An aspartate in a loop near the end of the chain is the landmark of this site on a NIPSNAP protein from Pseudomonadota. A valine and an isoleucine follow it, and nearby helices present a mixture of charged and nonpolar side chains. The binder is a nanobody. All structures and binding outcomes here are computational estimates, and none has been measured.

Target sequence: MVVEERIYTLHHGKVPEYLALYEQDGRDIQLRILGCNVGYYSVDIGPQNTVVHLWAYDSLAERERRRAALTQNPEWQAYILKIRPLILVQETRILRPAGFFADWVSTQLEQADVI

Starting nanobody: QVQLQESGGGLVQAGGSLRLSCAASGGELFLYPVAWFRQAPGKAREFAAGITRRGRRTDYEDSVKGRFTISRDNAKNTMYLQMNSLKPEDTAVYYCAAGEKRDDDLIWTEENFNYWGKGTQVTVSS

Folding the sequences together gives this model.
């Protein structure tokens, strides 16, 4: 069980436009293919023009399969063309839930596992 | 889109076991809940077993609970049905199905499944 943290630094003042495009064109695709979003934030205090979003997976291998399917999806590719000019830097970390938090993450994965 | 192919059907004596496989091509099976349906001679096709996208939940028709086990291997793009303690009443064509529709929990109906295999015959002799 792993959590992927993705950190986007956007060009100055571009967070509102990025979030609007994401909600309109990207979010439903990403949620369907990656499956379990466990956080989506913009930075209020600290590094400005920054978006942080987190995704849970049962394994690193599952994350790799889901990311591959996402990048090959034509609707996602079309969405990426719209947001690429807004992104300055993109960073990713793979996290392991702390032992006392693992049950919460497992519950999110279970609730995302719908028919 | 995704194409499904069953294998592992055949003739078996009552009390025996079979393992059905459903291999997917042309798409990724992990995107879908998957199920086995079966159609006995002269009857409507009915749900037998289902498994969620991540494999965390399984459901079974009452007559097969404890005897059938559904599983999936998303790395191999394949679903399985292990059938133990087979009875003559289990004689049917078994279809694998993958759904794209999001629906209420615990509802395994044909209407929720977009992709179907051609079926594999299972015959249980007494």
């Amino acid at each position: 069980m792993v959590v992927e943290e993705r950190i986007y630094t956007l060009h100055h003042g571009k967070v509102p436009e990025y979030l609007a495009l994401y909600e309109q064109d990207g979010r439903d695709i990403q949620l369907r293919i990656l499956g379990c979003n466990v956080g989506y934030y913009s930075v209020d205090i600290g590094p400005q023009n920054t978006v942080v979003h987190l995704w849970a997976y049962d394994s690193l291998a599952e994350r790799e399969r889901r990311r591959a399917a996402l990048t090959q999806n034509p609707e996602w590719q079309a969405y990426i063309l719209k947001i690429r000019p807004l992104i300055l830097v993109q960073e990713t970390r793979i996290l392991r839930p702390a032992g006392f938090f693992a049950d919460w993450v497992s519950t999110q994965l279970e609730q995302a596992d719908v028919i | 889109q995704v194409q499904l192919q069953e294998s592992g059907g055949g003739l078996v004596q009552a009390g025996g076991s079979l393992r059905l496989s459903c291999a997917a091509s042309g798409g990724e099976l992990f995107l879908y809940p998957v199920a086995w349906f079966r159609q006995a001679p002269g009857k409507a096709r009915e749900f037998a077993a289902g498994i969620t996208r991540r494999g965390r939940r399984t459901d079974y028709e009452d007559s097969v609970k404890g005897r059938f086990t559904i599983s999936r291997d998303n790395a191999k793009n394949t679903m399985y049905l292990q059938m133990n303690s087979l009875k003559p009443e289990d004689t049917a064509v078994y279809y694998c199905a993958a759904g794209e529709k999001r629906d209420d929990d615990l509802i395994w109906t044909e209407e929720n499944f977009n992709y179907w295999g051609k079926g594999t015959q299972v015959t249980v002799s007494s």

That aspartate is the target's D113, and the binder's CDR2 gathers around it: T52 hydrogen-bonds to it, as do the backbones of R53, R54 and R56. In CDR1, F30 lies against the target's R65, R66 and A69, and L31 against its I33. The binder's P33 and W108 meet the target's terminal I115. This design is the first incumbent, and each candidate is made from the incumbent of the moment.

Versus the incumbent, a candidate with G55Y in CDR2 and D103N in CDR3 is predicted to bind worse. The original residues only graze the target, G55 at D113 and D103 at I115. The candidate has no reliable modelled placement, so contacts cannot explain the loss. Both mutations are dropped.

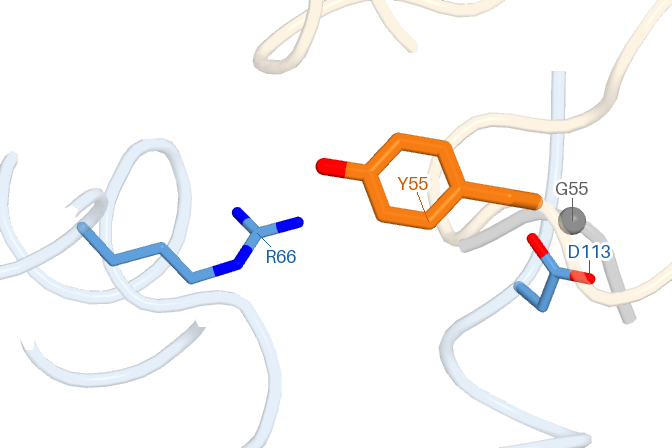
G55Y is shown near target R66 and D113, with the old side chain gray, the new one orange and target residues blue. Dashes in these pictures mark polar contacts in a single prediction; the text follows the consensus of the predictions, so the two can differ.

One would expect the R54F candidate to bind more tightly than the incumbent. The CDR2 arginine forms salt bridges with target D58 and E62 and a hydrogen bond to the backbone of L34, but it also sits near the target's positive R66. Phenylalanine keeps the contacts with target L109 and D113 and adds packing against G35, R66 and A112. Relief of repulsion and a closer fit plausibly outweigh the lost salt bridges. R54F is carried forward.

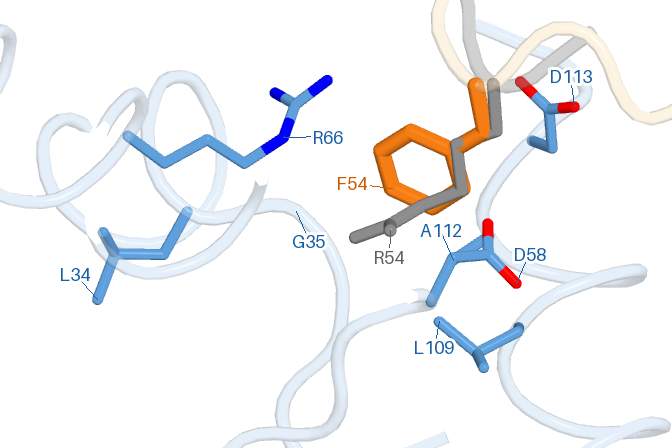
R54F is shown among target L34, G35, D58, R66, L109, A112 and D113.

The predicted effect of R53M with F54L is favorable. The binder's R53 hydrogen-bonds to the target backbone at R32, A112 and I115, yet it too lies near R66. Methionine gives up those bonds along with the charge, and its backbone bonds to target R66 and D113. Leucine packs less widely than phenylalanine, while the binder's G55 gains a backbone bond to D113. Reduced repulsion may again help, though neither mutation can take sole credit. Both enter the incumbent.

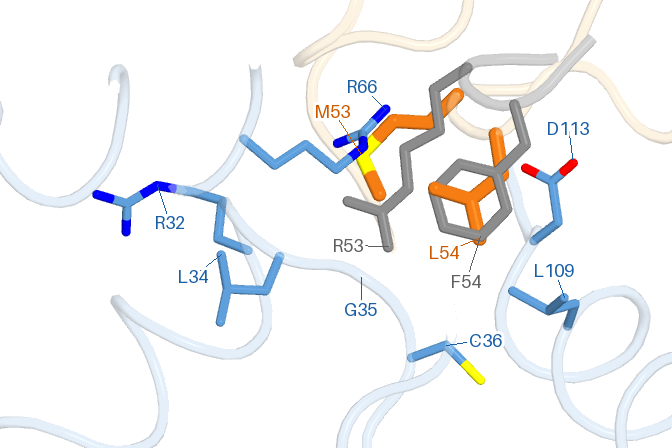
R53M and F54L are shown with target R32, L34, G35, C36, R66, L109 and D113.

The pairing of L54F with K101I is computed to be strongly unfavorable for binding. In the incumbent, L54 rests on target D113, while K101 in CDR3 bonds to the backbone of target A112 and leans on V114. No dependable complex emerges to show what replaces these contacts, and the incumbent stands.

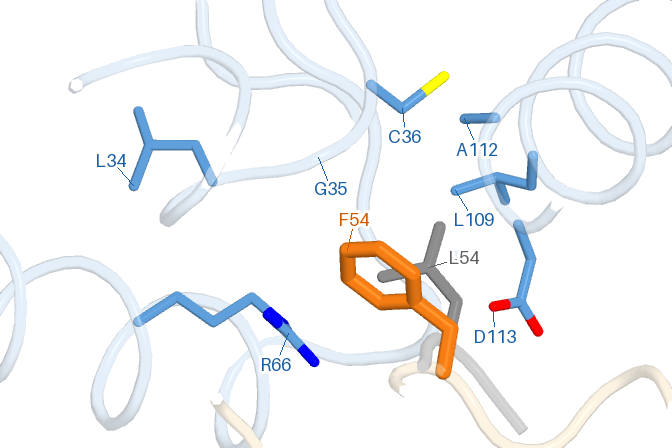
L54F is shown with target L34, G35, C36, R66, L109, A112 and D113.

With K101I alone, predicted affinity is compromised. Isoleucine lacks the lysine's hydrogen-bonding group and makes no lasting target contact, a loss that new contacts from the binder's T52 and M53 to target V114 apparently fail to repay. The mutation is set aside. Since the previous pair fares worse still, L54F probably adds a cost of its own in this background.

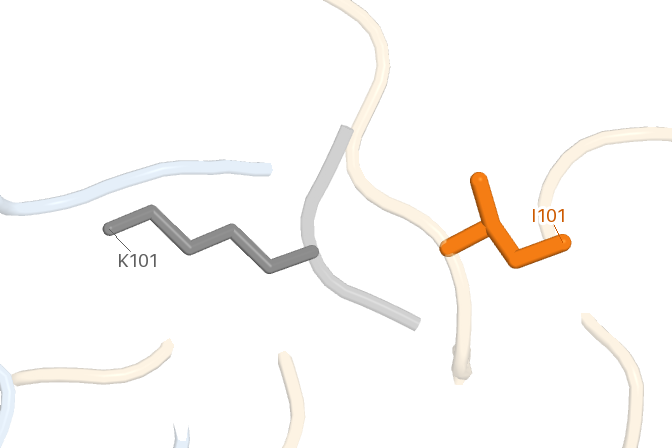
K101I is shown with the old binder laid onto the new pose and no target residue near enough to draw.

Versus the incumbent, T109D in CDR3 is predicted to bind about equally well. Neither threonine nor aspartate engages the target steadily, which may be why the added charge matters so little. The incumbent keeps its threonine.

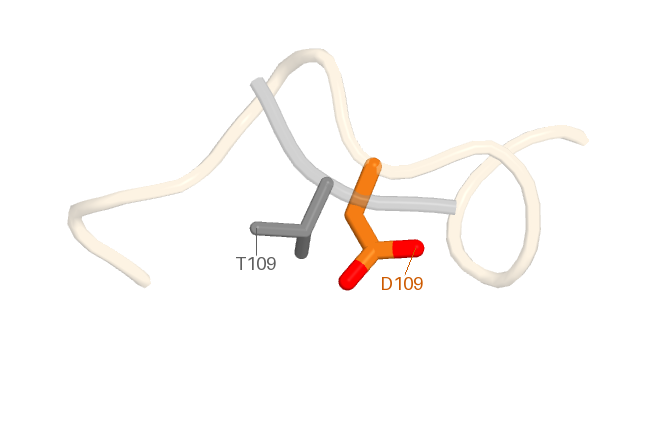
T109D is shown with no target residue close enough to appear.

One would expect a candidate combining P33R in CDR1 with L54F to bind more weakly. Proline rests on target I115, whereas arginine only brushes it. Phenylalanine spreads across target G35, R66, A112 and D113, but the binder's M53 loses its backbone bond to R66, and W108 parts from I115. Broader packing at one position seems not to cover the losses around it, and the pair is discarded.

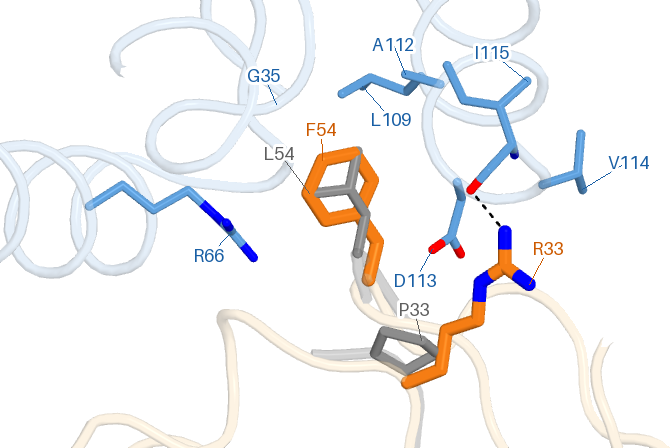
P33R and L54F are shown with target G35, R66, L109, A112, D113, V114 and I115.

The modelled effect of P33R with K101I is favorable. Here R33 packs against target I115, while I101 gives up the lysine's bond to target A112 and only skims V114 and I115. The binder's W108 leaves I115, but M53 gains both packing and a backbone-to-backbone bond there, and L54 reaches target G35. Because K101I alone is a predicted loss, P33R appears to help in its presence, perhaps by reseating the target's tail against CDR2. Both mutations are carried forward.

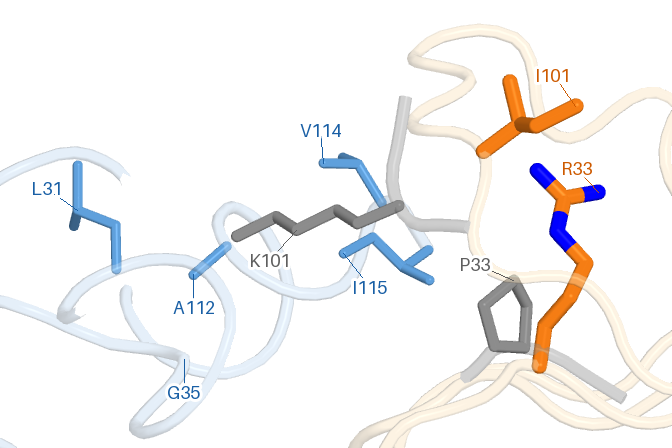
P33R and K101I are shown with the target's L31, G35, A112, V114 and I115.

The combination of L54F with D104G in CDR3 is computed to be strongly unfavorable. Binder position 104 stays at the fringe, close to target V114. Phenylalanine again adds contact with target R66 and A112, but the binder's M53 loses its backbone bonds to R66 and I115, and R33 comes off I115. The ring may be unsettling its neighbor, although a more flexible CDR3 could also contribute. Neither mutation is kept.

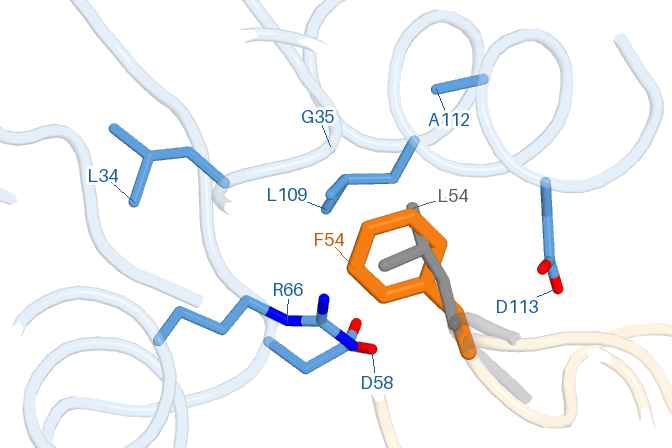
L54F is shown among target L34, G35, D58, R66, L109, A112 and D113.

For M53R with L54M, predicted affinity is severely compromised. M54 keeps the leucine's contacts and adds target A112. The restored arginine bonds to the target backbone at R32, A112 and I115, but the bonds made by the methionine's own backbone disappear, as does the one from binder G55 to target D113. The loop's backbone bonds may be worth more than the arginine's, though the two mutations are not separated. The incumbent remains.

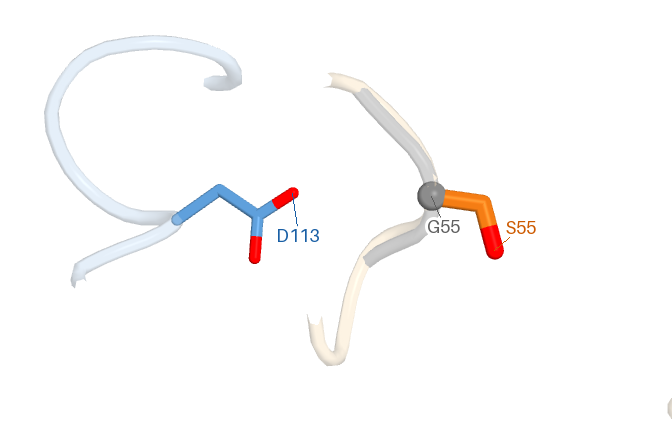
G55S is shown beside target D113.

Versus the incumbent, L31F with L54V is predicted to bind far worse.

Correction of order: the close-up of G55S belongs to a candidate that precedes M53R with L54M. For that candidate, G55S with D103P, predicted affinity is lower than the same incumbent's. Serine preserves the backbone bond to target D113. Proline, which has no amide hydrogen and restricts the chain, loses the backbone-to-backbone bond that D103 makes with target V114. The binder's R102 also leaves V114, and M53 leaves I115. The contacts point toward the proline without isolating it, and neither mutation is kept.

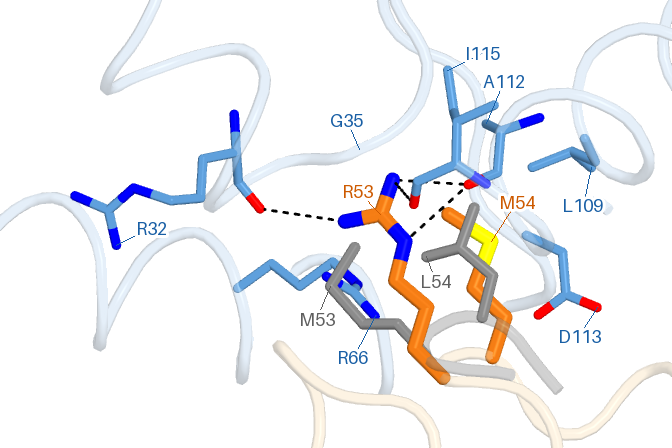
M53R and L54M are shown with target R32, G35, R66, L109, A112, D113 and I115.

In the candidate with L31F and L54V, both altered leucines are packing residues: the binder's L31 lies on target I33, and its L54 on target G35 and D113. A larger ring or a shorter, beta-branched side chain could spoil either fit, but no trustworthy placement is found to tell which. Both leucines stay.

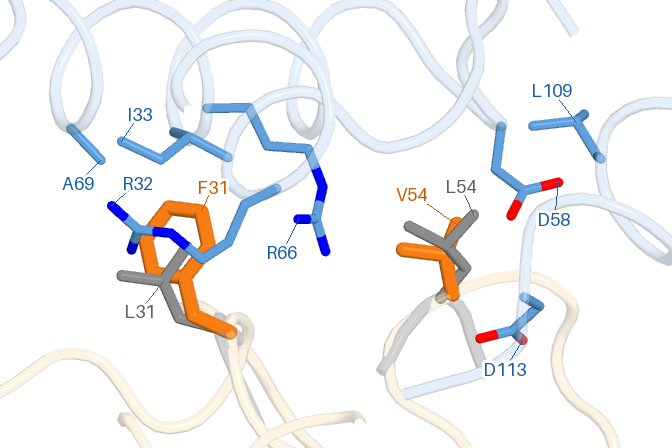
L31F and L54V are shown on the earlier design's pose, with target R32, I33, D58, R66, A69, L109 and D113.

One would expect F30W with E100D to bind much more weakly. The binder's F30 covers target R65, R66 and A69 and bonds to R66 through its backbone, whereas E100 in CDR3 scarcely reaches target I115. The bulkier indole is the likelier cause, but the modelled complex is too uncertain to confirm it. The pair is dropped.

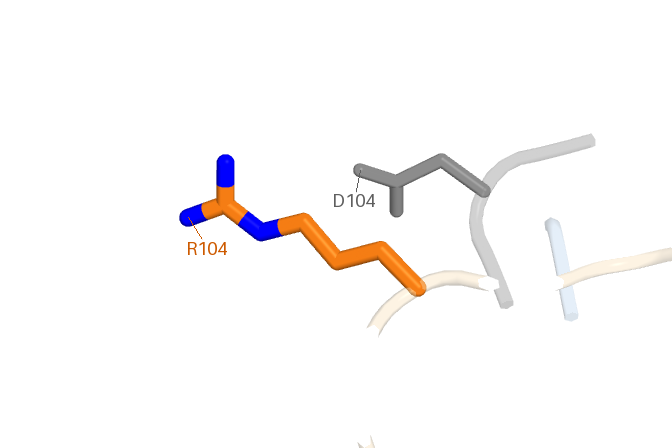
D104R is shown with the old binder laid onto the new pose and no target residue near enough to draw.

The predicted effect of D104R with I107R in CDR3, a candidate that comes just before the F30W pair, is strongly detrimental. D104 only grazes target V114, I107 has no steady contact, and neither arginine finds a partner. The binder's I101 and L106 gain packing on target I115, but M53 loses its bond to R66, L54 leaves G35 and R102 leaves V114. The added positive charge may shift the binder indirectly. The incumbent stands.

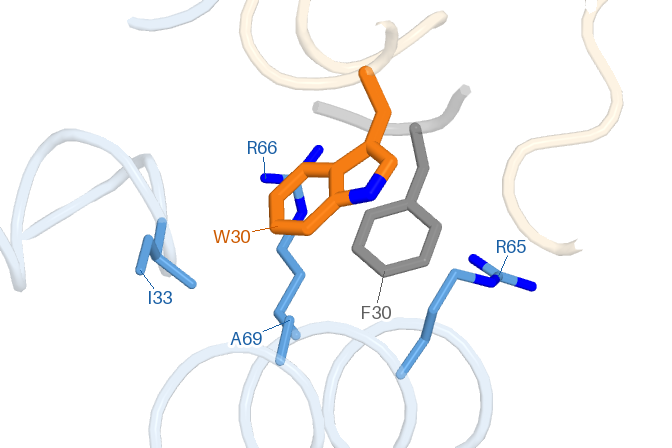
F30W is shown with target I33, R65, R66 and A69.

The single mutation L54Y is computed to be strongly unfavorable. Leucine fits against target G35 and D113, while the tyrosine candidate settles into no credible arrangement. Being uncharged is evidently not enough here, and the ring with its hydroxyl may be hard to accommodate. Leucine is retained.

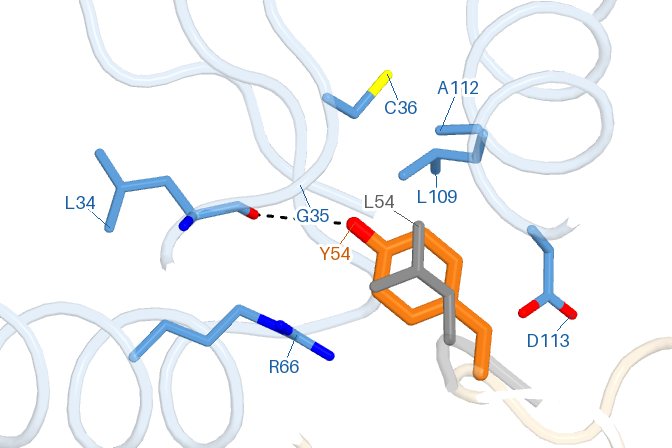
L54Y is shown with target L34, G35, C36, R66, L109, A112 and D113.

For R57F in CDR2, predicted affinity is severely compromised. The arginine makes only glancing contact with target D113, and the candidate cannot be placed with confidence, so the contacts leave this large loss unexplained. The mutation is not kept.

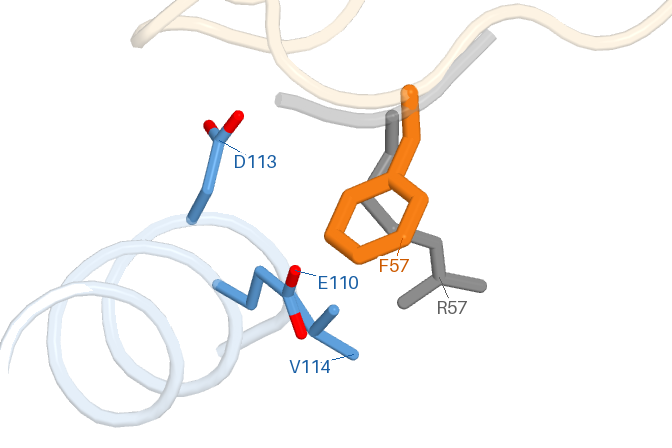
R57F is shown with target E110, D113 and V114.

The best design overall carries P33R, R53M, R54L and K101I relative to the start. It is predicted to bind far better than the starting nanobody, and its interface is modelled with confidence.

Final nanobody: QVQLQESGGGLVQAGGSLRLSCAASGGELFLYRVAWFRQAPGKAREFAAGITMLGRRTDYEDSVKGRFTISRDNAKNTMYLQMNSLKPEDTAVYYCAAGEIRDDDLIWTEENFNYWGKGTQVTVSS

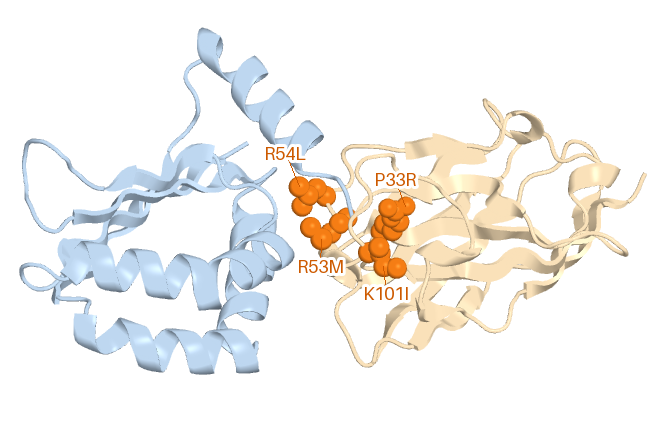
The whole final complex is shown with the target pale blue, the binder pale orange and side chains that differ from the start as orange spheres.

The predictions favor a binder that surrounds target D113 with hydrogen bonds from T52 and the backbone of positions 53 to 56. Near target R66 they favor nonpolar side chains over arginine, with M53 and L54 the best pairing tried. Positive charge suits binder position 56, where it meets target D58. The binder's F30 and L31 supply nonpolar packing on the helices, and framework N74 bonds to target E62. The target's tail is held at I115 by R33 and M53, and at V114 by R102, L106 and the backbone of D103; R33 and I101 are favored as a pair.

The predictions disfavor an aromatic residue at binder position 54 once M53 is present, and phenylalanine at 57. On the weaker evidence of paired mutations, they also disfavor larger residues at 30 and 31, proline at 103, and arginines at 104 and 107.